Client: The target is a bacterial ABM domain-containing protein: MIHEIVQITIKPGMEAQFEASVARARPLFLDSKGCHGLNLQRSIEQPSHYALVVAWESLEDHTVHFRQSEAFHQWRGLVSDCFAAPPAIHHVDTVL

The starting minibinder is: SNEEVVRIVDQVVAERGLEDPDFMAEYIDFDFKKRVSPEEADRMSSAELRAKINEVADEVVAEHQ

The two are predicted to dock like this:
């Protein structure tokens, strides 16, 4: 199991809209092959900054299967107007 | 729609064979939305969207040389 981490910067004033859109988008992730969970984390120090953390069974479940799916396009349709910068994406293993 | 824009961006990135295609797709989608409002994009045909996205892709590729 791996985690996708997305660093997201939101236009000031659109935070509540973004959070609601992510809440509405949860089934797009949770119903996808290999998805084990989704958490949206808001930075305390920089309140317009978020981390979206998604648990995937494998890297390819995110980078191939989800990325090429209609669910991915629907997800971006819900949130991309809120972005103040291109999202930054990386993947991690859990070692502890 | 935002969905159609992202789909066309993915197609353009794939057709060009760009390195780091997911990063490039996110950057191109973001830059397109800075230049074209949602309302403007909704009035554009798929051909017009593709042409504009290709213009944005040319500029993003040039910036990442």
């Amino acid at each position: 199991m791996i985690h996708e981490i997305v660093q997201i910067t939101i236009k000031p004033g659109m935070e509540a809209q973004f959070e609601a859109s992510v809440a509405r988008a949860r089934p797009l992730f949770l119903d996808s092959k290999g998805c084990h969970g989704l958490n949206l984390q808001r930075s305390i120090e920089q309140p317009s900054h978020y981390a979206l953390v998604v648990a995937w069974e494998s890297l390819e479940d995110h980078t191939v299967h989800f990325r090429q799916s209609e669910a991915f396009h629907q997800w971006r349709g819900l949130v991309s107007d809120c972005f103040a910068a291109p999202p930054a994406i990386h993947h991690v293993d859990t070692v502890l | 729609s935002n969905e159609e824009v992202v789909r066309i961006v993915d197609q353009v990135v794939a057709e060009r064979g760009l390195e780091d295609p997911d990063f490039m797709a996110e950057y191109i989608d973001f830059d397109f939305k800075k230049r074209v409002s949602p309302e403007e994009a909704d009035r554009m045909s798929s051909a017009e969207l593709r042409a504009k996205i290709n213009e944005v892709a040319d500029e993003v590729v040039a910036e990442h040389q």

Where do they meet?

Consultant: Binder helices 1 and 2 lie against the target's helical surface from R67 to D81 and its loop from F83 to P87. All structures and outcomes here are predicted, not measured. Each trial is compared with the reference, the best design so far.

Client: What does V to E at position 6 do?

Consultant: It scores below the reference. Binder V6, in helix 1, rests against target H73 and R76, while the variant has no reliable placement. Glutamate may be costly to shield from water there.

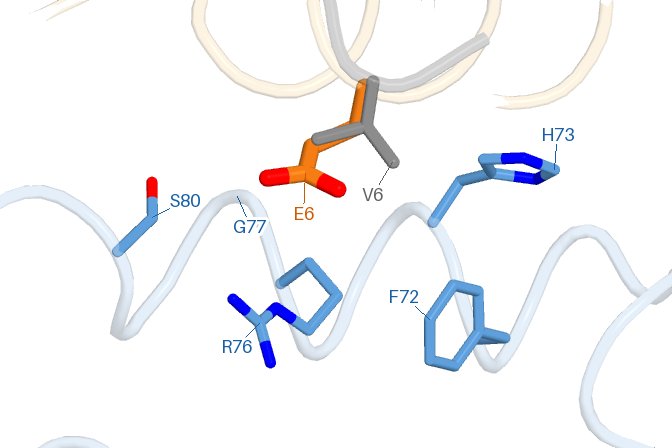
V to E at position 6, with the old side chain gray, the new one orange, and target residues including H73 and R76 blue. These views use one predicted model apiece and draw its polar contacts as dashes; the description keeps to bonds found in a majority of the models.

Client: And F to R at position 30 with K to E at position 33?

Consultant: The pair scores below the reference. In helix 2, binder F30 covers target F83 through P86, and K33 hydrogen-bonds to target S80. The new arrangement is uncertain, but arginine probably suits that nonpolar loop poorly.

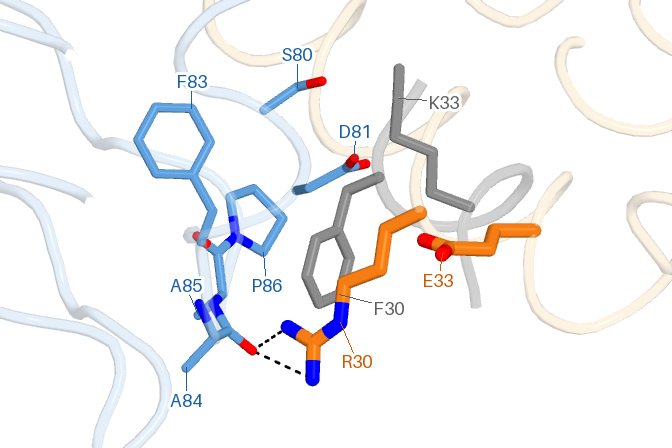
F to R at position 30 and K to E at position 33, near target S80 and P86.

Client: What about D to Y at position 22 and P to Y at position 38?

Consultant: Together they score below the reference. Binder D22 forms a salt bridge with target R67, which tyrosine cannot make, and P38 in helix 3 grazes target D81. No dependable pose emerges, and either substitution could be responsible.

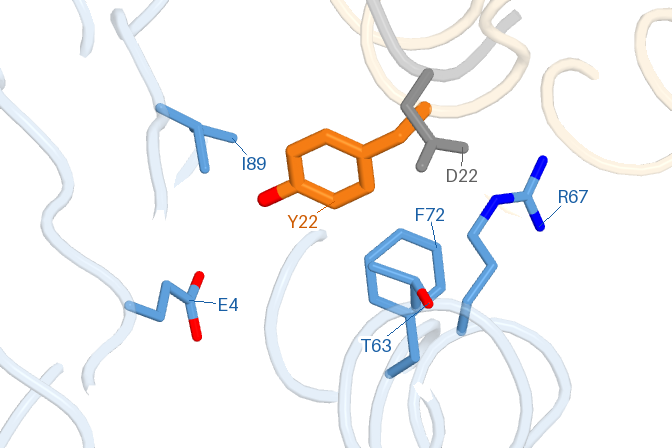
D to Y at position 22, near target R67 and I89.

Client: How does D to R at position 10 fare?

Consultant: It scores far below the reference. Binder D10 pairs with target R67 and hydrogen-bonds to H73. The variant's contacts are unresolved, but reversing the charge likely turns attraction into repulsion.

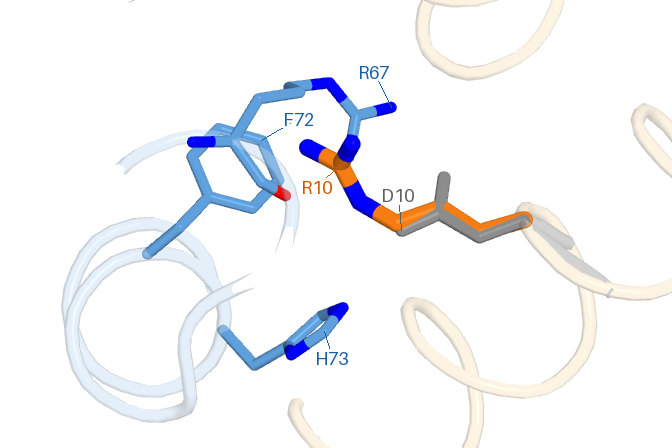
D to R at position 10, overlaid on the earlier pose beside target R67 and H73.

Client: R to K at position 7, plus F to K at position 30?

Consultant: That scores far below the reference, with no trustworthy pose. Binder R7 forms a salt bridge with target E70. Lysine preserves that charge, so losing the ring at position 30 seems the likelier cause, though the trial cannot separate them.

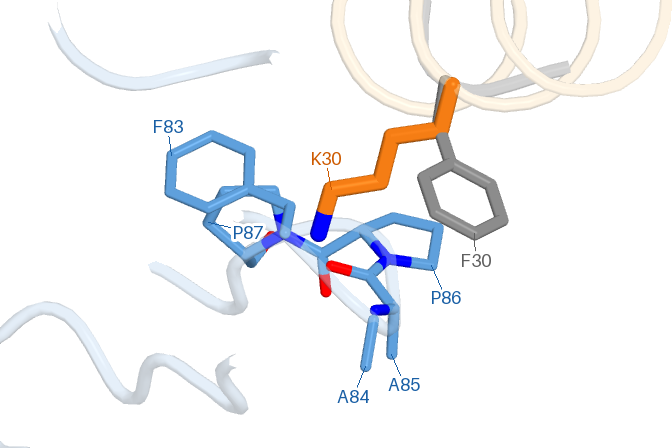
F to K at position 30, overlaid on the earlier pose beside target F83 through P87.

Client: What of E to D at position 3 and D to N at position 29?

Consultant: This variant scores below the reference. Binder E3 lies against target H73 and Q74, while D29 only brushes target S80. Aspartate might be too short at position 3, but the new geometry is unsettled.

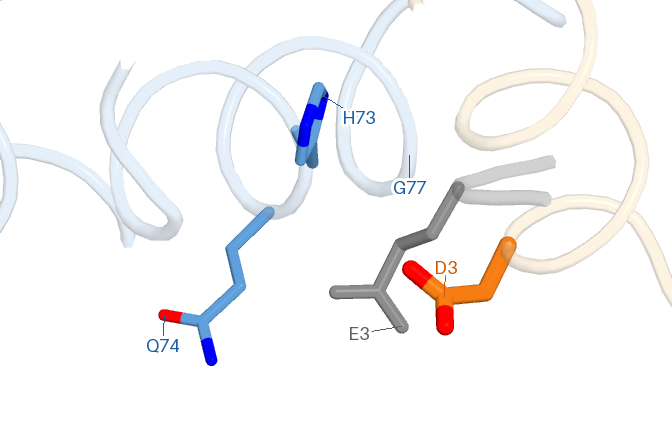
E to D at position 3, near target H73 and Q74.

Client: And Y to H at position 27?

Consultant: It scores above the reference and is carried forward. Binder Y27, in helix 2, hardly reaches target P86, whereas histidine settles against it. Binder R7 also gains contact with target H73. The smaller ring may fit the loop more closely.

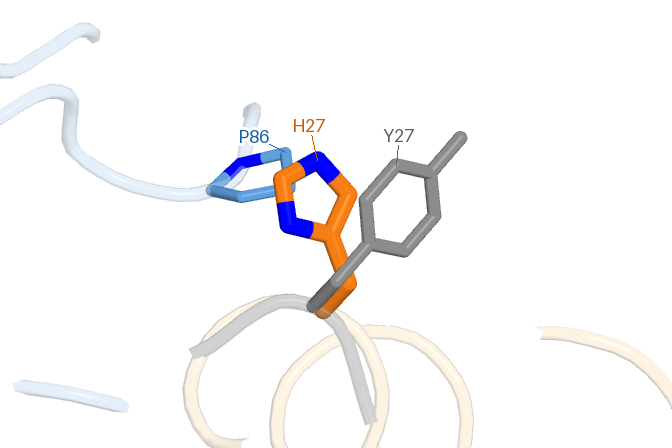
Y to H at position 27, beside target P86.

Client: What follows from S to T at position 45 and E to K at position 63?

Consultant: The pair scores above the reference, and both are kept. Binder position 45 is in a loop and 63 in helix 4. Neither steadily touches the target before or after, so contacts do not explain the gain.

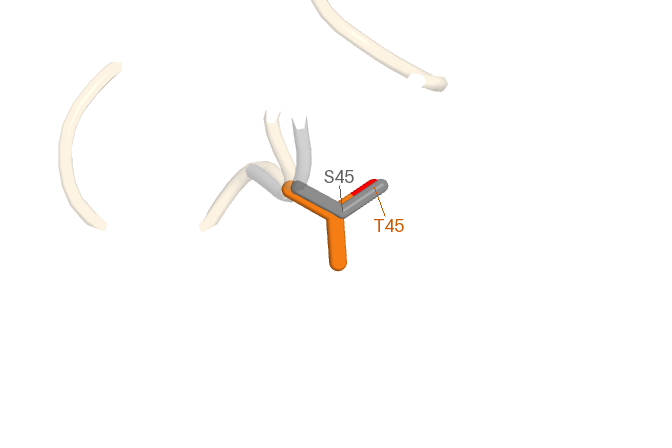
S to T at position 45, with no target residue close enough to draw.

Client: E to Y at position 26, together with P to E at position 38?

Consultant: They score below the reference. Tyrosine hydrogen-bonds to target W75 and adds contacts with F83 and I89, but gives up the salt bridge to R76. Binder E38 puts negative charge near target D81, and binder D10 loses its bridge to target R67. These electrostatic costs may outweigh the added packing.

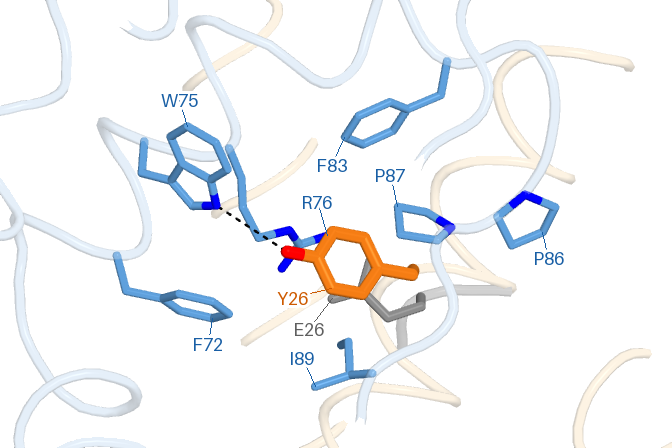
E to Y at position 26, near target W75, R76, F83 and I89.

Client: How does V to E at position 6 do on this reference?

Consultant: It scores far below. Glutamate keeps contact with target R76 but loses H73. A new salt bridge from binder D29 to target R76 apparently cannot compensate.

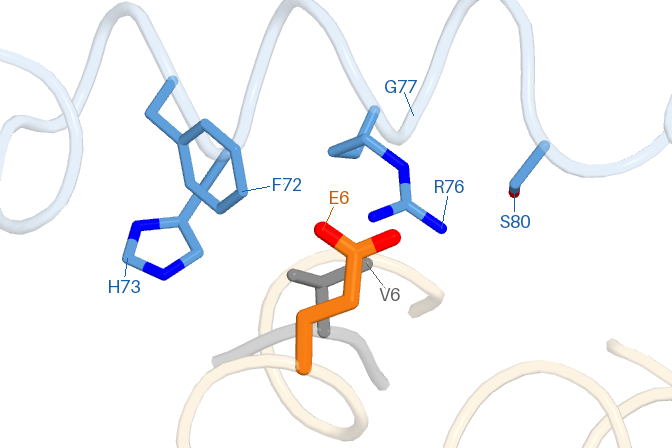
V to E at position 6, near target H73 and R76.

Client: And V to W at position 6 with D to N at position 29?

Consultant: The result scores far below the reference and cannot be placed reliably. Tryptophan may be too bulky for valine's space against target H73 and R76, although the substitution near target S80 could contribute.

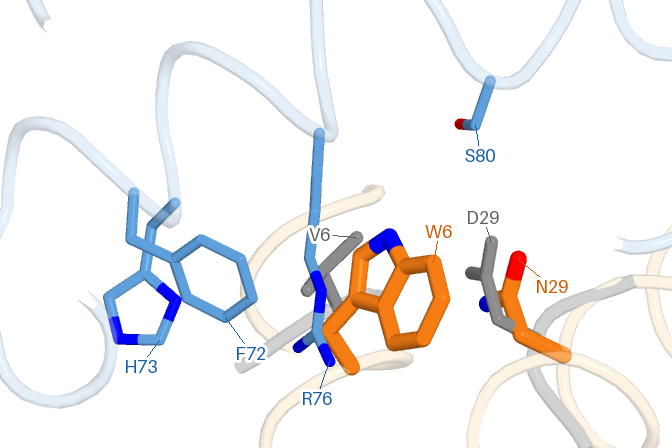
V to W at position 6 and D to N at position 29, near target H73, R76 and S80.

Client: What about K to Q at position 33?

Consultant: It scores far below the reference. Binder K33 both leans on and hydrogen-bonds to target S80, while glutamine's placement is unclear. Losing the positive charge may matter in this sequence context.

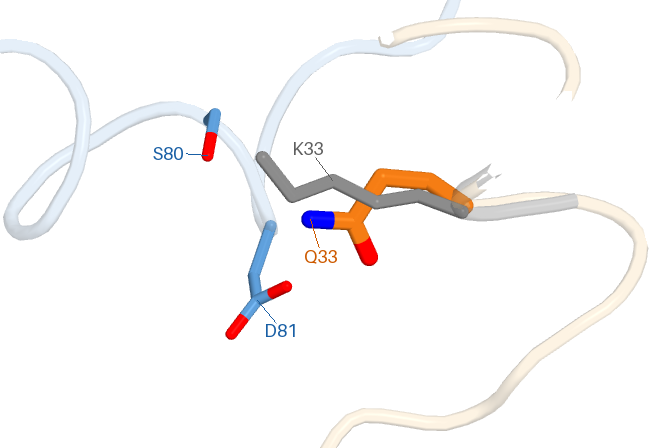
K to Q at position 33, overlaid on the earlier pose beside target S80 and D81.

Client: And D to L at position 29 with K to Q at position 33?

Consultant: This combination scores above the reference and replaces it. Binder Q33 hydrogen-bonds to both target S80 and D81, while L29 skims target R76 and S80. Binder F30 loses contact with target F83. Since glutamine alone does badly, leucine makes the difference here. Its light contacts hardly explain why; perhaps removing binder K33 is tolerable once the nearby negative charge of D29 also goes.

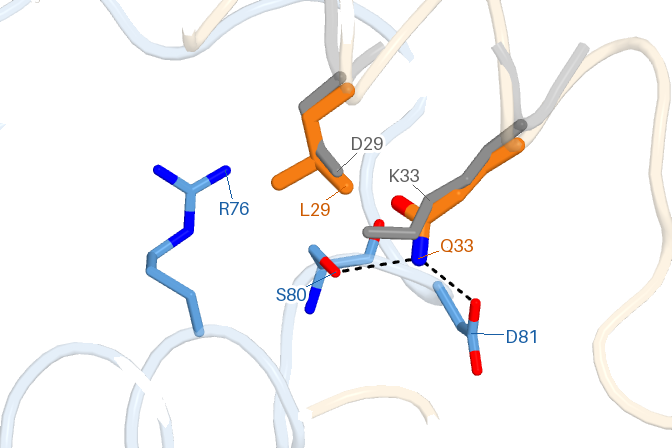
D to L at position 29 and K to Q at position 33, near target R76, S80 and D81.

Client: With those in place, what does V to E at position 6 do?

Consultant: It scores far below the reference. Glutamate adds a hydrogen bond to target H73 and a salt bridge to R76, but binder N2 loses its hydrogen bonds to target D81 and the G77 backbone. Attractive local contacts seem to come at the expense of the helix's tip.

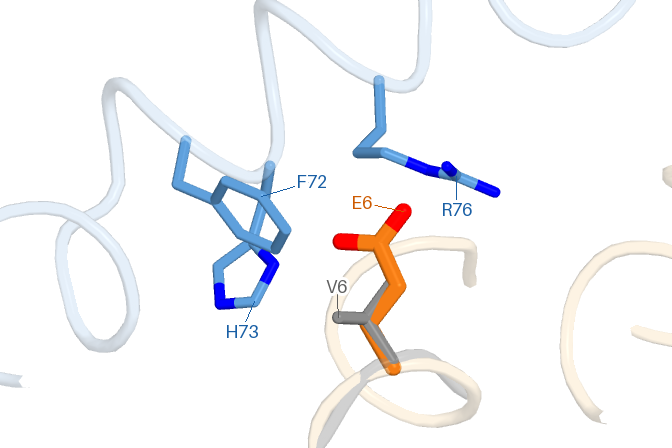
V to E at position 6, with the old binder overlaid on the new pose near target H73 and R76.

Client: Suppose V to E at position 6 comes with I to V at position 53?

Consultant: That also scores far below the reference. Binder E6 makes the same bonds, and N2 again loses its own. Position 53, in helix 4, has no stable target contact with either residue, so glutamate is the probable cause.

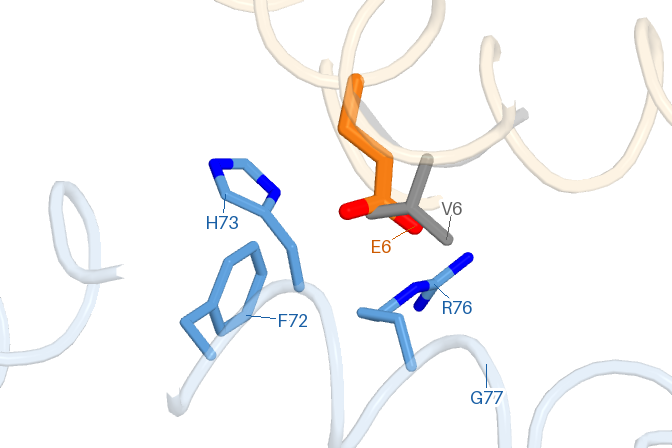
V to E at position 6, near target H73, R76 and G77.

Client: L to F at position 29 and Q to G at position 33?

Consultant: They score far below the reference, without a convincing pose. Glycine removes the side chain that bonds to target S80 and D81 and may loosen helix 2. Phenylalanine's separate effect is unknown.

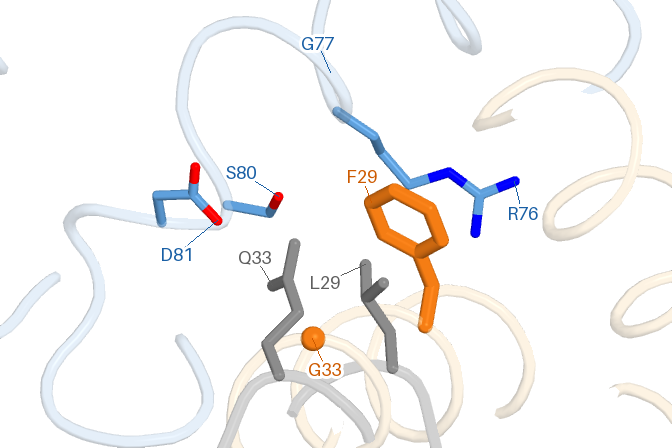
L to F at position 29 and Q to G at position 33, near target R76, S80 and D81.

Client: How about E to I at position 3 and D to M at position 22?

Consultant: This design scores far below the reference. The binder shifts, with I3 meeting target E70 instead of H73 and Q74. Binder M22 touches target T63, R67 and I89 but cannot keep the salt bridge, and binder N2 loses its hydrogen bonds. Nonpolar contact appears a poor exchange here.

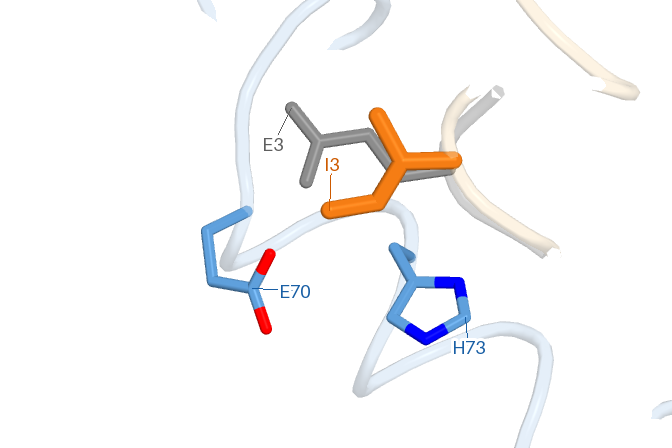
E to I at position 3, with the old binder overlaid on the new pose near target E70 and H73.

Client: And E to N at position 26 with F to Y at position 30?

Consultant: The pair scores far below the reference. Binder N26 trades the salt bridge with target R76 for hydrogen bonds to R76 and the P87 backbone. Binder Y30 keeps the loop contacts and bonds to the target's A84 backbone, while binder D22 loses packing against target R67. The lost charge pair or a shielded hydroxyl could be responsible.

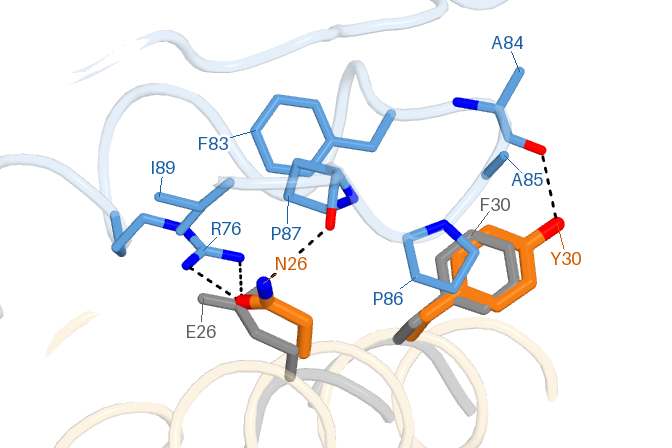
E to N at position 26 and F to Y at position 30, near target R76, A84 and P87.

Client: Which design is best overall?

Consultant: It combines Y to H at position 27, D to L at position 29, K to Q at position 33, S to T at position 45 and E to K at position 63. It scores far above the start, with a confidently predicted interface: SNEEVVRIVDQVVAERGLEDPDFMAEHILFDFQKRVSPEEADRMTSAELRAKINEVADEVVAKHQ

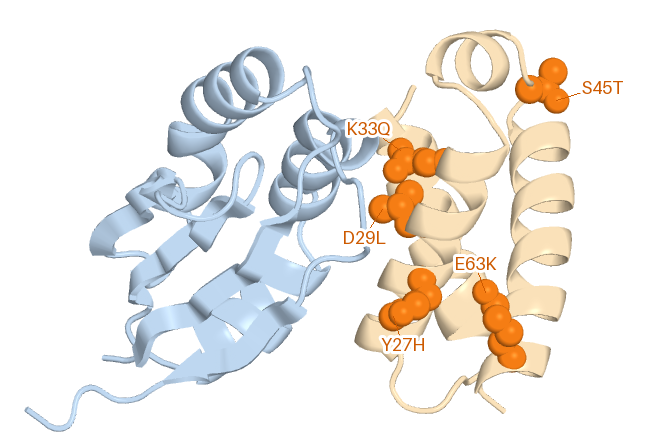
The final complex, with the target pale blue, the binder pale orange and substituted side chains as orange spheres.

Client: What does this target want from a binder?

Consultant: The predictions favor acidic binder residues facing the target's arginines: D10 and D22 at R67, and E26 at R76. They favor compact, nonpolar V6 against target H73 and R76, with binder H27 and F30 on the loop around target P86. Binder N2 and Q33 supply hydrogen bonds around target G77, S80 and D81, though Q33 is favored only alongside L29. Binder E3 and R7 keep helix 1 in contact with target Q74 and E70, respectively.

The predictions disfavor glutamate at position 6 and arginine at 10. Less certainly, because those substitutions come in pairs, they disfavor bulk at 6, charge at 30, glycine at 33 and losing the acids at 22 or 26.